Client: The target is PilV, a type IV pilus modification protein from Pseudomonas aeruginosa: MKIRVAPIFIGGASTSDVQRNAAAMLASDLMEIMRADPDAVLNLRAQLREDSVYYKAKGSDFPAAPARCAPLPADAKERLGCWAQQASKDLPGASALLNSQFYICRSPTPGTCDNTKGSAIEIQVAWRAMDGACFNASDSTL

The starting design is a 72-residue minibinder: NKELYRATAYYLFKSKLPIILFETEKGKSMGIDYGDGFTELSEEELNYLKKLKKKFKKSKNEEVDKFFSLIK

The predicted pose of the binder on its target:
């Protein structure tokens, strides 16, 4: 069952949260890509690999997208490049943030990358926008 | 004049529940997972989920209600 709650409700939902919804869809799309490629993500003991072509650190570049992203390419690096290209289309200002602000990692706890342990994948996207849409949130802990 | 926004998604790889964290310039990350392989949330994460649950008791969305029924 897929729930669309978290991107709409975190920070107080409003019509100005279009980018947050796009970010949620981008992250979900990447998880679907990774789940469809278990050999690249899981080791022989069905644990997350310490080294996956899908991992991307802050400060590194995404692979280049191929000439065609539809249908999605068979190669994992090309799929990741296509995903980054889509993120640049969907999120304002994201193309300038891909290197420095996006990451994909194995994680033992939210907010922490450690590719040697944990059972989770953490995906961060970023964008720039004019605005106070997040001020609809009554939760000031963000 | 443009602000940097981040969204951090935290997925137990075998869970289908996506968790998206919203972060402003003040920098806050929150992760939620009710999947099979990660059973501990920080007290801060639990408290945030309880606040969200209270805010969404008025929701008319059945999937929202089902998701929050998993939170004590």

Where do they meet?

Consultant: The binder's first strand pairs with the target's backbone from I121 to A129. Binder Y11 and F13 lie against a helical patch around target M31, while binder Y10 reaches the target's P110 loop. All structures and changes in binding here come from computation, not measurement.

Client: What does P18→T do in the binder's second strand?

Consultant: It is predicted to stabilize the complex and becomes the running best. Proline only grazes target A6, whereas threonine rests against target M31 in a shifted pose. Threonine's preference for strands may contribute.

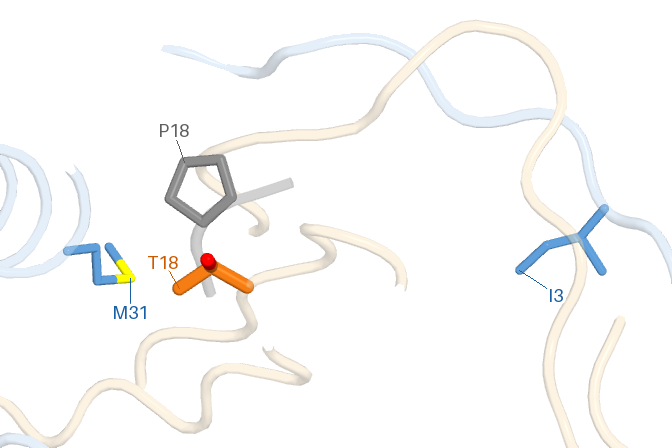
P18→T, with the old side chain gray, the new one orange, and target I3 and M31 blue. Dashes in these pictures mark polar contacts in a single prediction; the discussion ignores those that don't recur across predictions.

Client: And G35→I with Y48→G?

Consultant: The modelled interaction gets weaker. In the binder's first helix, Y48 covers target S107 through P110 and hydrogen-bonds to target S107 and E122; glycine gives up nearly all of that. This seems a likely cost, though the loop isoleucine, brushing target V5 and P7, may share the blame.

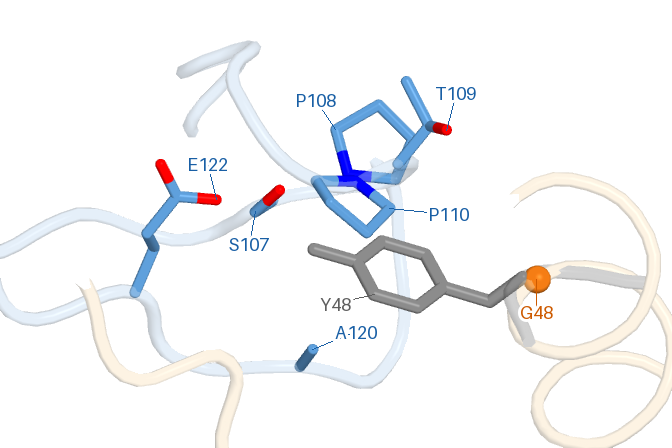
Y48→G beside target S107, P110 and E122.

Client: What about Y34→E with K55→F?

Consultant: Predicted binding is about the same, so neither is kept. Binder strand position 34 loses only a faint touch on target P7, and helix position 55 leans on target P110 with either side chain.

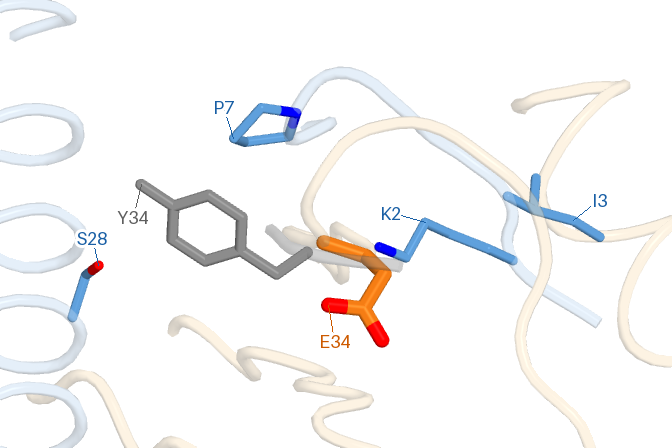
Y34→E with target K2, I3, P7 and S28.

Client: How do K2→V and Y5→F fare in the first strand?

Consultant: They are expected to hurt badly. Phenylalanine lacks the hydroxyl with which binder Y5 bonds to the backbone of target M130 and G132. The pose changes: position 5 pairs with target V125 instead of W127, and position 2 moves from near target A129 to L97. The hydroxyl may hold the strands in register, but its effect isn't isolated.

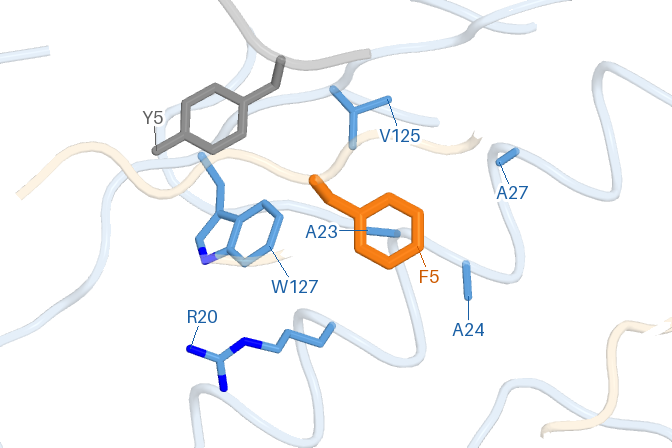
Y5→F near target A23, V125 and W127, with the old binder laid onto the new pose.

Client: What happens with L41→Q and E44→D?

Consultant: The modelled interaction gets much stronger, and both join T18 in the running best. Binder loop position 41 trades packing against target I3 for a hydrogen bond to its backbone; helix position 44 similarly gains one to target S119. Binder I32 and D33 also engage target R20. Polar partners may suit these spots, though neither mutation can take sole credit.

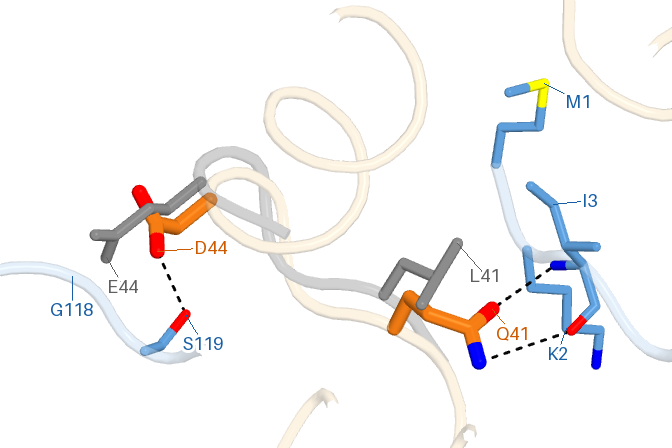
L41→Q and E44→D with target I3 and S119.

Client: And E63→A with F67→Y, in the second helix?

Consultant: This variant is predicted to destabilize the complex greatly. Alanine removes a salt bridge to target R20, and tyrosine loses phenylalanine's nonpolar contact with target V5. Either loss could matter.

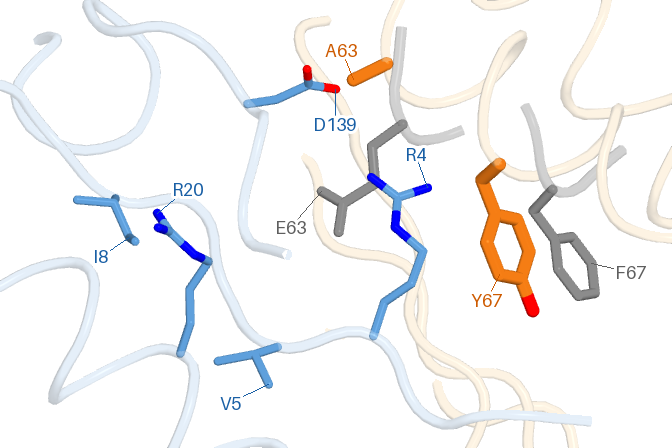
E63→A and F67→Y with target V5, I8 and R20.

Client: What about R6→F with A9→I?

Consultant: The prediction hardly moves, and the running best stays. Along the binder's first strand, phenylalanine replaces a hydrogen bond to target Q101 with packing, while isoleucine keeps the backbone pairing and reaches target A27. Contacts lost near the target's N-terminus may offset the added packing.

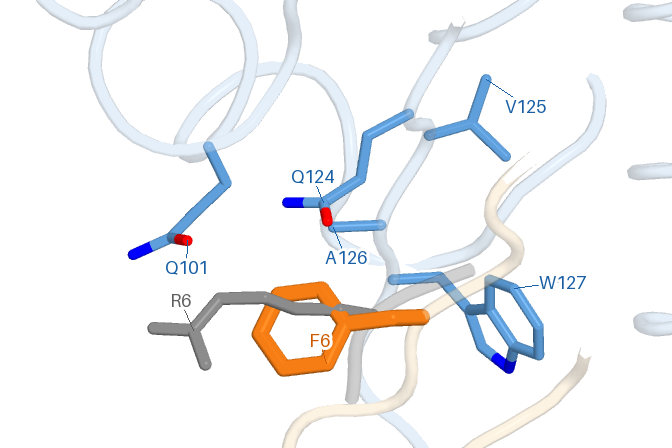
R6→F beside target Q101, Q124 and A126.

Client: And I32→L with F38→W?

Consultant: Modelled binding is essentially unchanged, so neither carries forward. Binder strand position 32 loses its backbone hydrogen bond to target R20. Loop position 38, previously without a steady partner, only skims target R4.

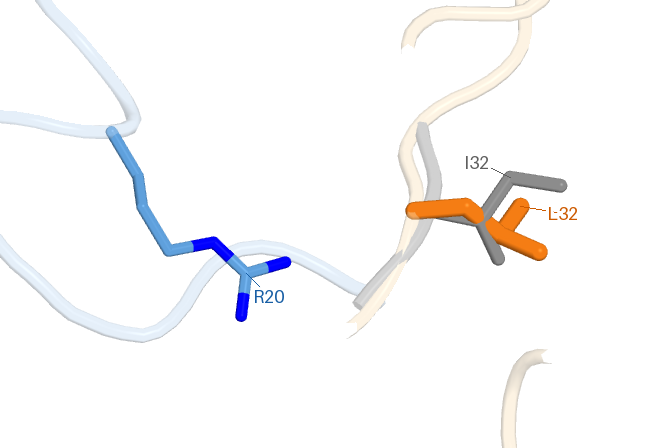
I32→L beside target R20.

Client: How does the variant with F22→M and D33→A do?

Consultant: It is expected to hurt. Methionine still lies against target R20, but alanine, on the binder's third strand, cannot keep aspartate's salt bridge to that arginine. The lost charge or the lost ring could be responsible.

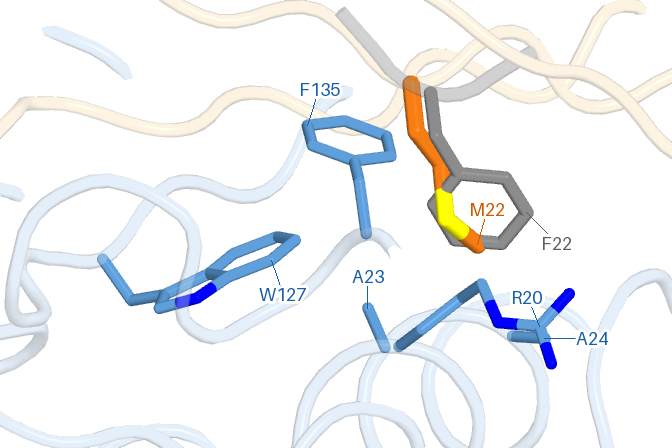
F22→M among target R20, W127 and F135.

Client: What does L52→Q do alone?

Consultant: The modelled interaction gets far weaker. Leucine in the binder's first helix sits against target P110; glutamine makes no lasting contact, and the pose shifts. A nonpolar side chain against the proline ring probably helps seat this helix.

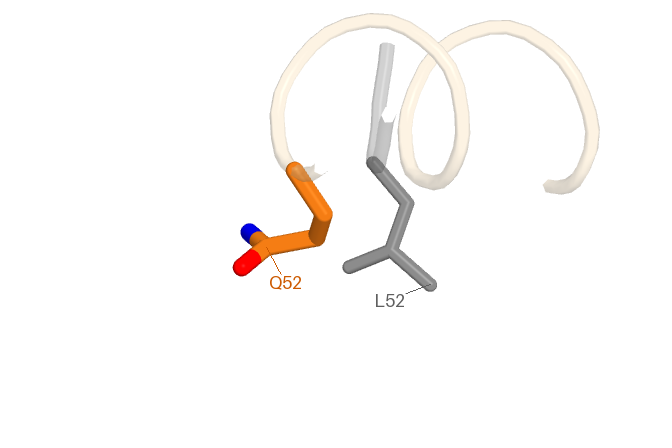
L52→Q, with the old binder laid onto the new pose.

Client: And F22→W with L46→M?

Consultant: Together they are predicted to destabilize the complex. Tryptophan still meets target R20, but binder I32 and D33 lose their bonds to it. In the first helix, methionine retains target M1 and lets go of I3. Either replacement may fit less well.

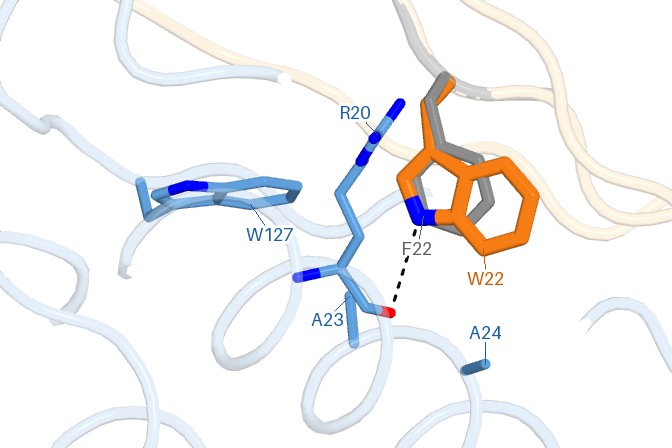
F22→W among target R20, A24 and W127.

Client: What about F67→W?

Consultant: It is expected to hurt severely. Both rings contact target V5, so local contacts don't explain it, although binder I32 and D33 lose bonds to target R20, and binder D36 to target V5. Taken with the tyrosine variant, this suggests little room for anything larger than phenylalanine.

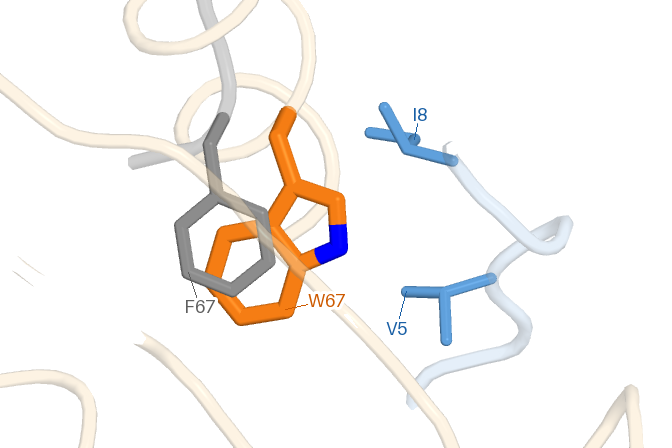
F67→W beside target V5 and I8.

Client: How about the loop mutations G35→L and F38→I?

Consultant: The modelled interaction weakens. Both positions make glancing contacts at most, before and after, while binder E63 loses its salt bridge to target R20. Both variants replacing G35 fare worse, so the loop may need glycine's flexibility, though each carries another mutation.

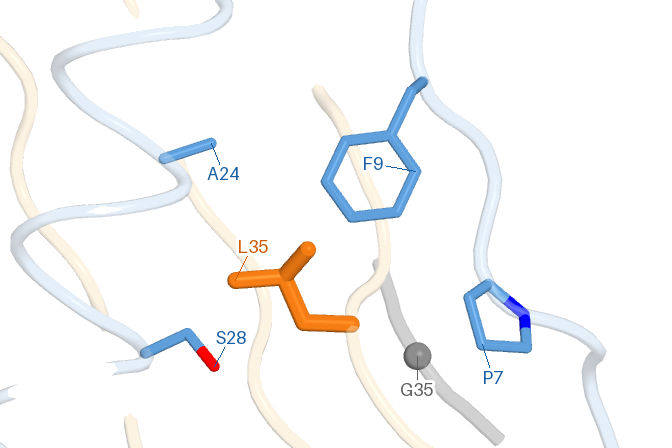
G35→L near target P7, F9, A24 and S28.

Client: And A7→Y with D36→L?

Consultant: They are predicted to destabilize the complex sharply. Tyrosine keeps the strand pairing and reaches target R20, A23 and A24, but the pose shifts. Leucine forfeits the loop aspartate's salt bridge to target R4 and hydrogen bond to the backbone of target V5. Crowding, lost polar contacts or both may be the cause.

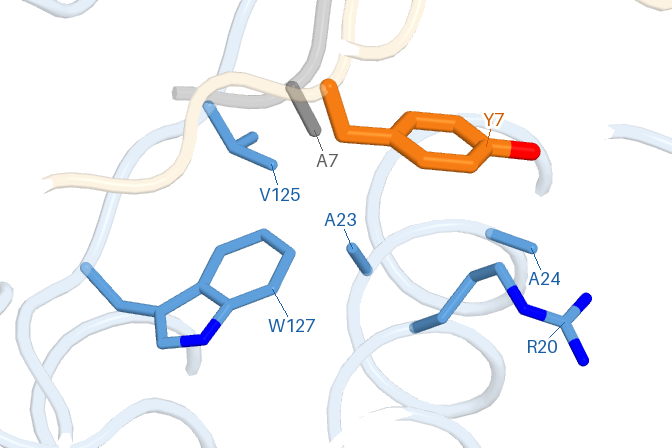
A7→Y near target R20, A23 and W127, with the old binder laid onto the new pose.

Client: What comes of F13→P with Q41→L?

Consultant: Predicted binding stays about level, and neither is adopted. Proline leaves the target's V41, L42 and L48 for I121, and leucine drops the hydrogen bond to target I3. The contacts don't explain this tolerance. The bonds from binder I32, D33 and D36 vanish here too, so their loss alone is a doubtful explanation for earlier setbacks.

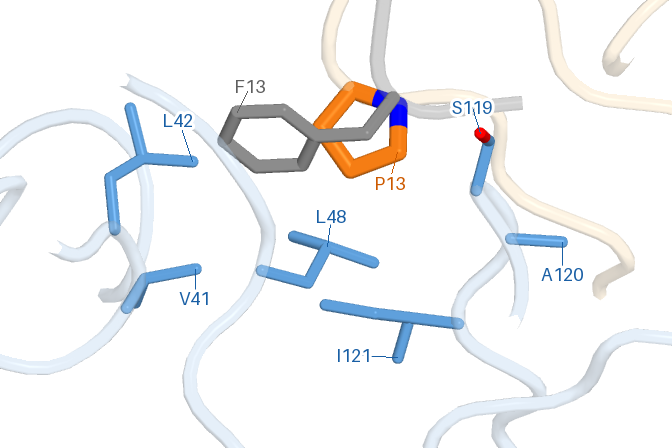
F13→P with target V41, L42, L48 and I121.

Client: And K2→E with K16→N?

Consultant: This pair is expected to help and enters the running best. In the binder's second strand, K16 puts a positive charge beside target R35, whereas asparagine hydrogen-bonds to that arginine. Binder position 2 keeps target A129 but loses M130. Relief of repulsion is plausible, though the mutations aren't separated.

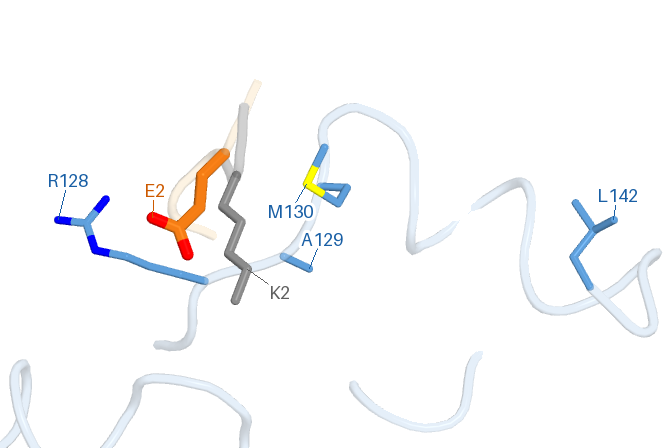
Binder K2→E beside target R128, A129 and M130.

Client: Which design is best overall?

Consultant: The one carrying K2→E, K16→N, P18→T, L41→Q and E44→D: NEELYRATAYYLFKSNLTIILFETEKGKSMGIDYGDGFTEQSEDELNYLKKLKKKFKKSKNEEVDKFFSLIK

It is predicted to bind far better than the start, with a confidently modelled interface.

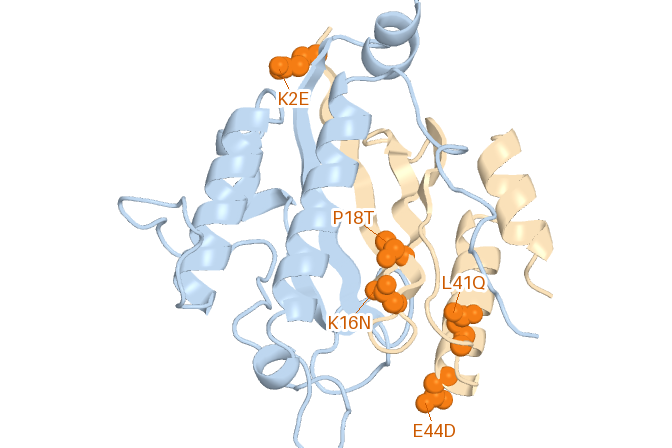
The final complex, with the target pale blue, the binder pale orange and side chains changed from the start as orange spheres.

Client: So what does this target want from a binder?

Consultant: The predictions favor a strand paired along target I121 to A129, with tyrosine at binder position 5 and probably a small residue at 7. Against the target's P110 loop, they favor the binder's hydrogen-bonding aromatic Y48 and nonpolar L52. They also favor binder F67 against target V5, binder T18 against target M31, and a neutral polar residue at binder 16 facing target R35.

With less certainty, they favor polar Q41 and D44 in the binder, along with keeping its F22, G35 and acidic residues at 33, 36 and 63. Only positions 18, 52 and 67 are isolated by single mutations. On these predictions, avoid making 52 polar, enlarging 67 or putting proline at 18, and be wary of stripping Y48 or placing positive charge beside target R35.